The target is rhamnosyltransferase WbbL from Enterobacteriaceae.

Target sequence: MLYIIVVSHFHEKYIARLLGNISVDRLENVKIIIKDNVKSPELKKICASYGVEYLSSEKKMGFGENNNYAVKNIMHKYTLKKEDYIFFINPDVIVSCEVIQDLYTYVIERNIQLFTIDLYKDFEMNIRDCSVRQFPNLKDFVSSYLFKKNPTIIQRDSITSPTVVDWCAGSFIGISSGLFKQLKGFDEKYYMYCEDIDLCFRAKKNGSQLVYLPYFKAIHSTHFSNRQFMSKHFIWHIKSIVRFLLKKNNIIGN

Starting minibinder sequence: LPKFDTLEEIKAFASDIARNFVAELRRDLEDDVSPEDPAYNKFMAEVQEAIRAFLIADFAKQLQ

In silico complex, binder last:
């Protein structure tokens, strides 16, 4: 079984687009769960109209905690087998049922445990996003803010076959249920940002490296957060990267 | 955003903000690491200086 988890925080419009483009009625051995962080009545109606599962919680959570909550719900409601797969997909992704089915078949046949795909910013698929990366150090973080350069971004133009990479953005992560359980899910000490880096880092230390799969393509329309000094998102990002770098340098526990 | 007339004002502001921000980070991490750990303290000093340097560079644009 494949479980697709999409976390929503006022993303009704994006979720409707995602579900419309994925063509939910044509999926085989796939269950879609929409985790609502804000108990939106509109989102619940959208989920009902597409016949997908709506899940909510009493409190607002971070990205990792929301996804962990959804997986715990799957474990209680369905028998989650270690051979099953989980896709974590952002609301603003556009992906077809053919891509989902072909990707699922591909990773089962090859026993690929942790993977991502080729995401584009545009509908014509001419401009790749920045989702596939090397692990940062403090210098890389400083470079991204001072010089507007991110040396961790992998240029994917010449990558035409499955390739081991360090980490991917949480916009599209595929993982086996068995590996997700071994890693004990996302580290919930991250509220926002770096949950994806941390998961991939712990997976690598566990012997299960992230595989970039260029054969499968989707669209991720980028939403630029405000990077103004002392903004909520700026503060969250710095706190999260410091936590990750302390873990990477073996100063605090993994 | 704060407005500044001199580089010295910017440096004083940046030092205060970086120190206070790192103090908050240390509070968030108090259950994860000993405050006396030398590697931890070295790393956090590097973080404080990186934040300070970033703030100085960013706000120095006001002086033209």
């Amino acid at each position: 079984m494949l479980y697709i988890i999409v976390v929503s925080h006022f993303h009704e419009k994006y979720i409707a687009r995602l579900l419309g483009n994925i063509s939910v009625d044509r999926l085989e051995n796939v269950k879609i769960i929409i985790k609502d962080n804000v108990k939106s009545p509109e989102l619940k109606k959208i989920c009902a109209s597409y016949g997908v599962e709506y899940l909510s919680s009493e409190k607002k959570m971070g990205f990792g905690e929301n996804n962990n909550y959804a997986v715990k719900n799957i474990m209680h409601k369905y028998t989650l087998k270690k051979e099953d797969y989980i896709f974590f997909i952002n609301p603003d992704v556009i992906v077809s049922c053919e891509v989902i089915q072909d990707l699922y078949t591909y990773v089962i046949e090859r026993n690929i445990q942790l993977f991502t795909i080729d995401l584009y910013k545009d509908f014509e698929m001419n401009i790749r996003d920045c989702s596939v990366r090397q692990f940062p150090n403090l210098k890389d973080f400083v470079s991204s803010y001072l010089f507007k350069k991110n040396p961790t971004i992998i240029q994917r133009d010449s990558i035409t076959s499955p390739t081991v990479v360090d980490w991917c953005a949480g916009s599209f992560i595929g993982i086996s249920s068995g590996l997700f359980k071994q890693l004990k899910g996302f580290d919930e000490k991250y509220y926002m940002y770096c949950e994806d880096i941390d998961l991939c880092f712990r997976a690598k230390k566990n012997g299960s490296q992230l595989v970039y799969l260029p054969y499968f393509k989707a669209i991720h329309s980028t939403h630029f957060s405000n990077r103004q000094f002392m903004s909520k998102h700026f503060i969250w990002h710095i706190k999260s990267i410091v936590r990750f770098l302390l873990k990477k340098n073996n100063i605090i526990g993994n | 955003l704060p407005k500044f007339d001199t580089l010295e004002e910017i440096k004083a502001f940046a030092s205060d903000i970086a120190r206070n921000f790192v103090a908050e980070l240390r509070r968030d991490l108090e259950d994860d690491v000993s405050p006396e750990d030398p590697a931890y303290n070295k790393f956090m000093a590097e973080v404080q200086e990186a934040i300070r340097a970033f703030l100085i560079a960013d706000f120095a644009k006001q002086l033209q």

All structures and binding outcomes here are computed predictions, not measurements.

## Mutant 1: D32Y/Y40F

The call for D32Y/Y40F is that predicted binding is down. In the starting binder, our first working design, loop residue D32 forms salt bridges with target K189 and R243, while Y40 in helix 2 rests against target L246 and I251. The mutant cannot be placed reliably on the target. Losing the charge is a plausible cause, but the missing tyrosine hydroxyl may also matter.

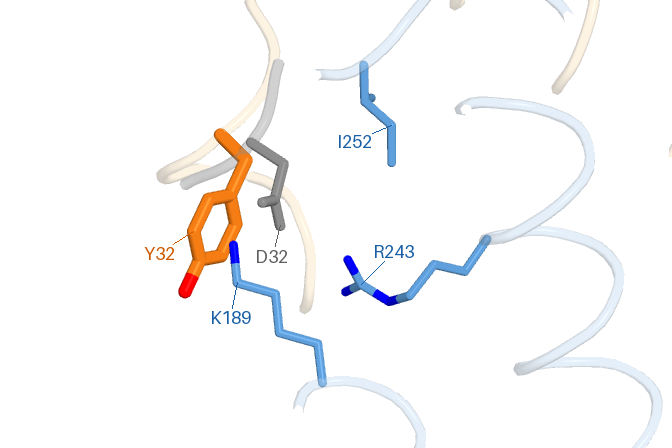
D32Y overlaid on the earlier design's pose, with the old side chain gray, the new one orange, and target K189, R243 and I252 blue. Dashes in these pictures mark polar contacts in a single prediction; the text counts only contacts that most of the models share.

## Mutant 2: D28Y/V47N

Under D28Y/V47N, modelled binding to the target is worse. Binder D28 in helix 1 pairs with target K239, and V47 in helix 2 meets target V242. One substitution removes a charge and the other puts a polar amide at a hydrophobic contact. Either could hurt, and the mutant has no dependable pose to inspect.

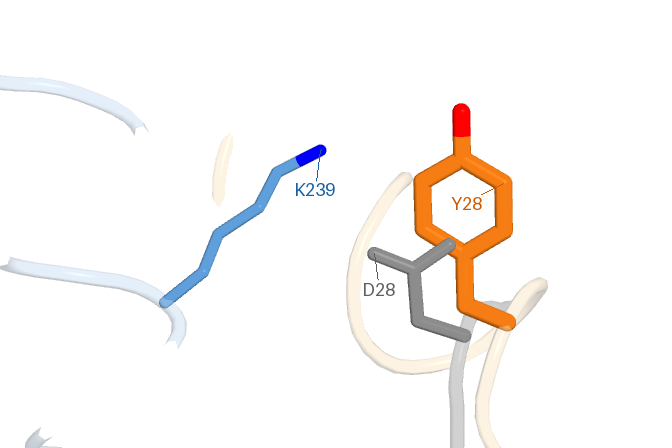
D28Y overlaid on the earlier design's pose, beside target K239.

## Mutant 3: L29H/D32E

The L29H/D32E mutant is predicted to bind the target far better. In helix 1, H29 keeps the leucine's contact with target L246 and adds R243. Binder E32 retains the salt bridges to target K189 and R243 and now also lies against K189, perhaps because glutamate reaches one carbon further. Elsewhere, binder D31 gains a salt bridge to target K189, and binder F21 meets target K239. Neither substitution can take sole credit, and both enter the working design.

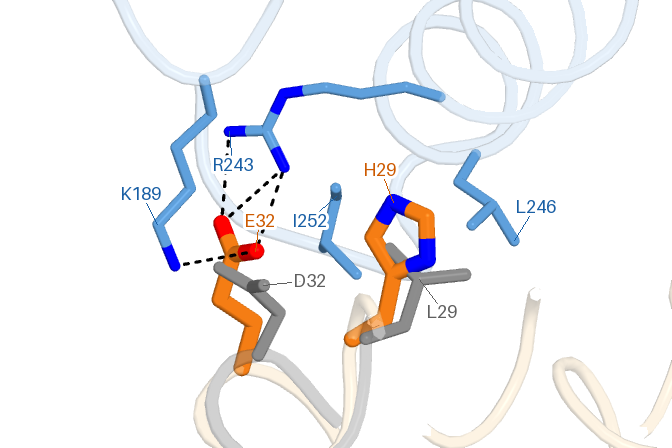
L29H and D32E with target K189, R243, L246 and I252.

## Mutant 4: D58L

With D58L in place, the target is predicted to be engaged better than by the working design. Binder D58 in helix 2 only grazes F229 in a target loop, whereas leucine settles against it. An aromatic ring probably makes a better neighbour for an uncharged side chain than for a carboxylate, which is costly to strip of water. D58L is carried forward.

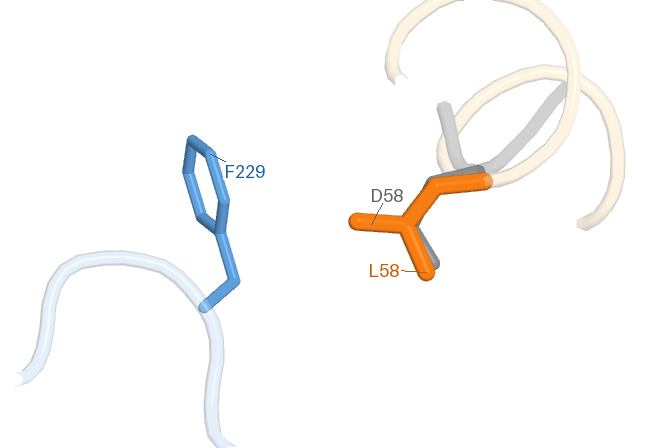
D58L beside target F229.

## Mutant 5: L1F/F21E

For L1F/F21E, the prediction is that binding goes down. Binder F21 in helix 1 sits against target I235, I238 and K239, but glutamate merely brushes I235. Binder residue 1 meanwhile shifts from target F229 to M230. Losing the ring's hydrophobic packing seems the likelier cause, though it is not tested alone.

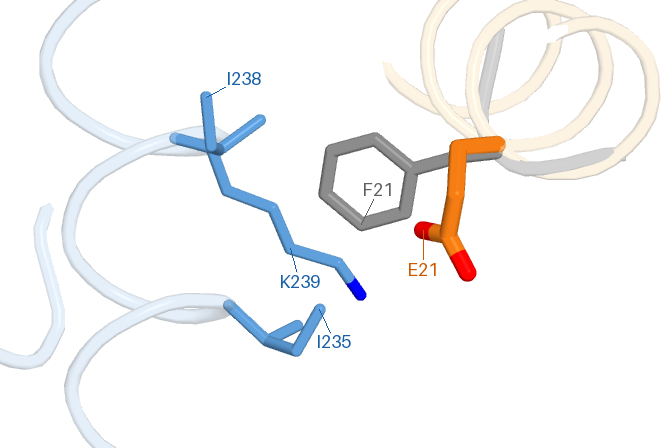
F21E with target I235, I238 and K239.

## Mutant 6: E46Q/F54Y

Under E46Q/F54Y, computed binding is essentially unaffected. Both positions lie in helix 2. Tyrosine keeps the phenylalanine's contacts with target Y145, L146 and F234, and binder residue 46 hardly reaches target L138 in either form. The added hydroxyl appears tolerated, but the working design stays as it is.

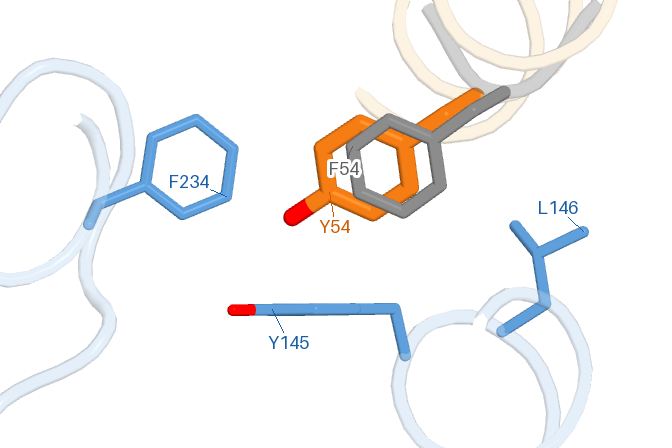
F54Y with target Y145, L146 and F234.

## Mutant 7: F43D/E46L

The F43D/E46L mutant is expected to bind the target far worse. Binder F43 in helix 2 nestles among target L245, L246 and I251, while binder E46 is peripheral. No trustworthy pose emerges for the mutant. A short, charged aspartate is probably a poor replacement for a ring in such oily surroundings.

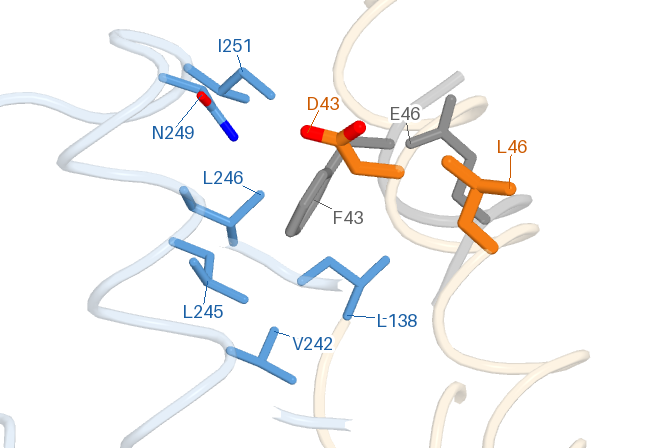
F43D and E46L with target L138, V242, L245, L246, N249 and I251.

## Mutant 8: I17Y/L58N

With I17Y/L58N in place, modelled engagement of the target is better than the working design's. By this stage I17 in helix 1 has no stable target contact, whereas the longer tyrosine reaches target M230. Binder N58, still uncharged, stays against target F229.

Binder L1 and L55 also pick up target M230, and binder F54 picks up target F229, while binder E24 loses its packing against target K239. Fuller coverage of the target loop may explain the gain, though the substitutions' shares are unknown. Both are carried forward.

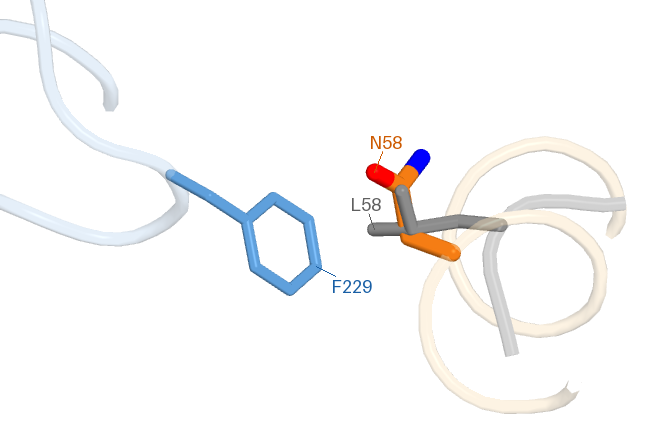
L58N beside target F229.

## Mutant 9: H29A/A39L

The call for H29A/A39L is a drop in predicted binding. Alanine gives up the contacts that binder H29 makes with target R243 and L246. In helix 2, L39 only skims target I251, just as A39 does. This suggests that trimming position 29 costs packing that the leucine does not replace.

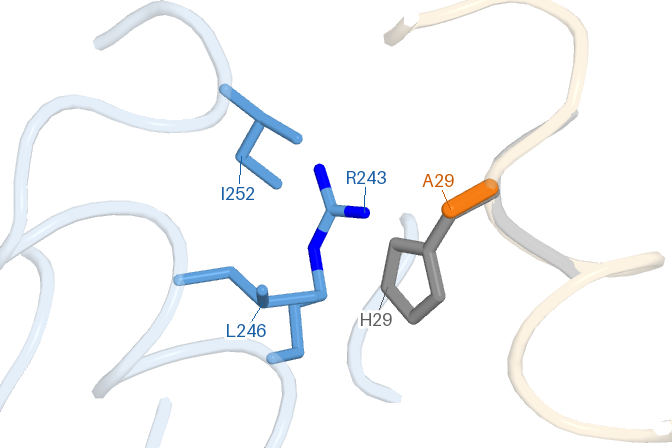
H29A with target R243, L246 and I252.

## Mutant 10: F43D/E46F

Under F43D/E46F, predicted binding is far worse. Binder F43 is again taken from target L245, L246 and I251, and again the pose is uncertain. A new ring at binder position 46, on the interface's edge, does not rescue it. The substitution shared with mutant 7, F43D, is the main suspect.

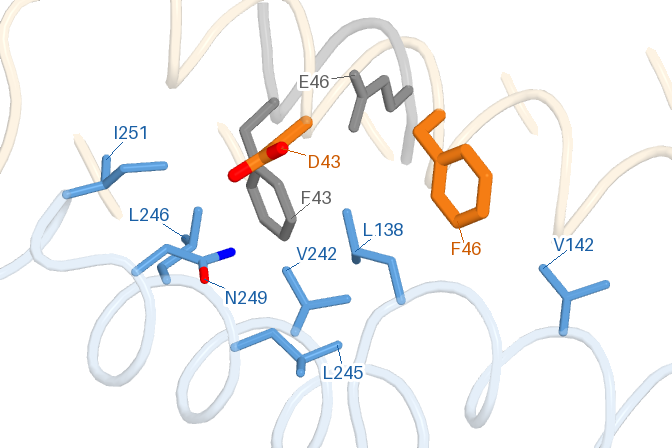
F43D and E46F with target L138, V142, V242, L245, L246, N249 and I251.

## Mutant 11: F13Y/V33W

As modelled, the F13Y/V33W mutant binds the target far worse. F13 in helix 1 contacts target M230, but tyrosine finds no lasting partner. Binder loop residue V33 leans on target I252, which tryptophan scarcely meets. Binder H29 and F59 also lose target R243 and M230 respectively, although binder M44 gains target L246. One or both sites may lack room for a larger side chain.

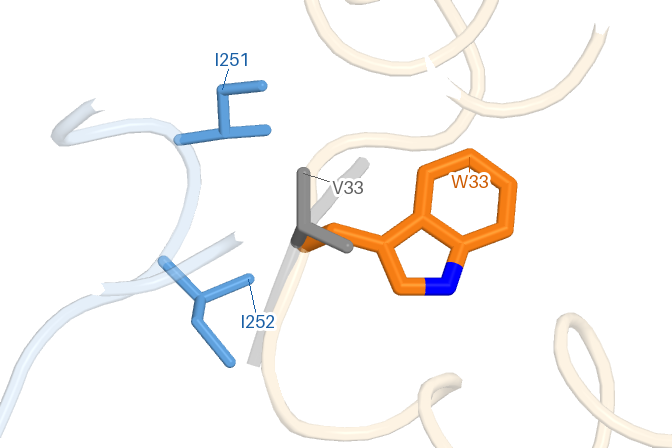
V33W with target I251 and I252.

## Mutant 12: E24S

With E24S in place, the target is predicted to be engaged about as well as by the working design. Serine gives up the salt bridge from helix 1 to target K239, and binder L55 loses target M230. That bridge apparently adds little, as is common when water competes for the charges. The working design keeps E24.

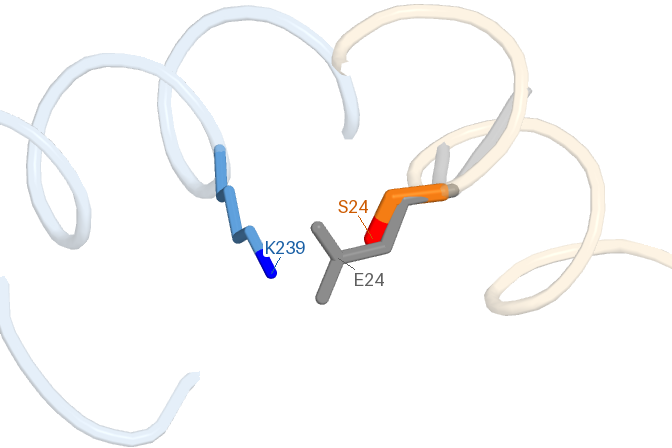
E24S beside target K239.

## Mutant 13: F54H/N58P

For F54H/N58P, computed binding is down. Binder H54 keeps target Y145, L146 and F234 but loses F229, which binder P58 still contacts. Histidine is less hydrophobic than phenylalanine, and proline lacks the backbone NH that a helix uses for hydrogen bonding. Either could account for the drop.

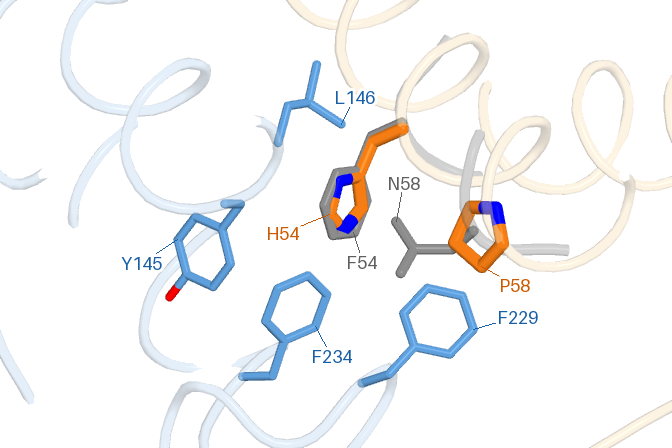
F54H and N58P with target Y145, L146, F229 and F234.

## Mutant 14: H29E/E32D

Under H29E/E32D, binding is expected to be far worse. Binder E29 forms a salt bridge with target R243 and still touches L246, and binder E24 regains packing against target K239. Binder D32 keeps its bridges but no longer lies along target K189. These contacts do not explain so large a loss. The positions are those changed in mutant 3, which suggests that their exact fit matters more than an added charge pair.

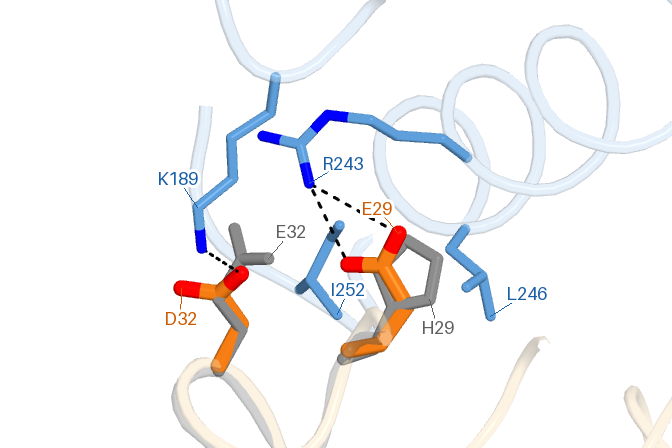
H29E and E32D with target K189, R243, L246 and I252.

## Mutant 15: S15E/P38E

The S15E/P38E mutant is predicted to bind the target about the same. Neither position 15 in helix 1 nor position 38 in helix 2 holds a consistent target contact, before or after. The new charges presumably face solvent, and they are not kept.

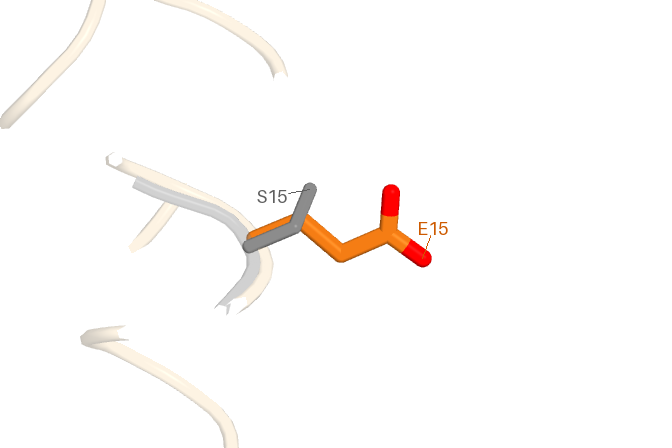
S15E, with no target residue close enough to draw.

## Mutant 16: Y40I/V47W

With Y40I/V47W in place, modelled engagement is worse than the working design's. Binder I40 keeps target I251 but loses L246. Binder W47 extends beyond target V242 to L138, I241 and L245, and binder F43 gains target V242. More contact need not mean a better fit: the tryptophan may crowd the interface, or the loss of the tyrosine may outweigh it.

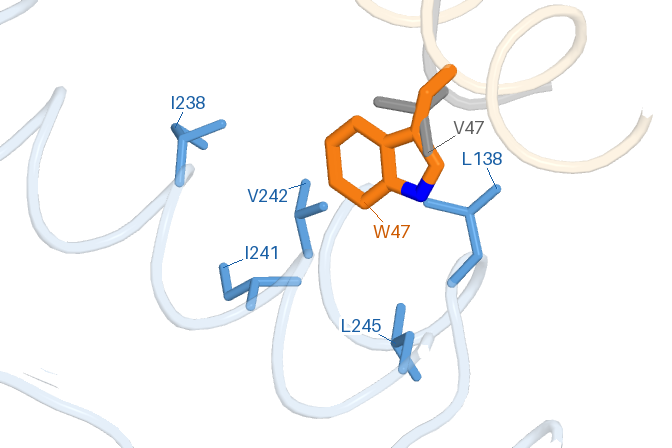
V47W with target L138, I238, I241, V242 and L245.

## Mutant 17: V47E/A50G

The call for V47E/A50G is that predicted binding is sharply down. Binder V47 sits against target V242, and A50, also in helix 2, lightly touches target V142. The mutant yields no reliable placement. Glutamate would bring a charge to a hydrophobic surface, echoing the polar substitution in mutant 2, and glycine may loosen the helix.

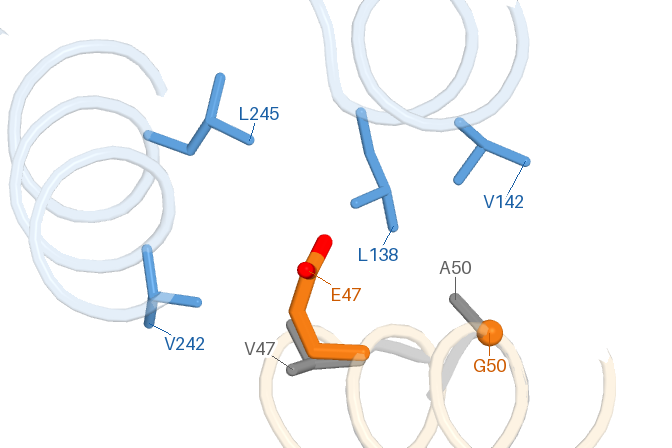
V47E and A50G overlaid on the earlier design's pose, with target L138, V142, V242 and L245.

## The resulting design

The best design in the series is mutant 8, which carries I17Y/L29H/D32E/D58N relative to the start and is predicted to bind far better than it, with a confidently modelled interface.

Final sequence: LPKFDTLEEIKAFASDYARNFVAELRRDHEDEVSPEDPAYNKFMAEVQEAIRAFLIANFAKQLQ

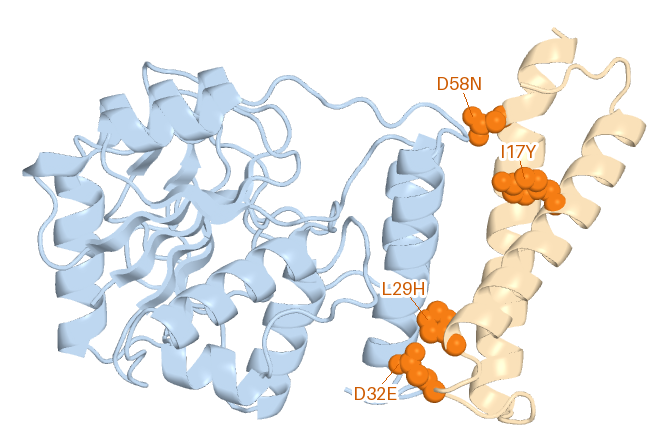
The final complex, with the target pale blue, the binder pale orange and the side chains that differ from the start as orange spheres.

## What this target wants

The predictions favor a hydrophobic binder face along the target helix that runs through I235 to L246: aromatics at binder positions 21, 40 and 43, a compact valine at 47, and the unvaried L25 and M44 alongside. Around target F229 and M230, they favor binder F13 and Y17, phenylalanine or tyrosine at 54, and an uncharged leucine or asparagine at 58, with L1, L55 and F59 adding contacts. Near target K189 and R243, they favor binder H29 and E32 together, supported by acidic D31 and compact V33.

Binder positions 15, 24 and 38 look tolerant. The cautions come from paired substitutions, so each is an inference: avoid acidic residues at 21 and 43, polar or charged ones at 47, extra bulk at 13 and 33, departures from the H29/E32 pair, and new glycines or prolines within helix 2.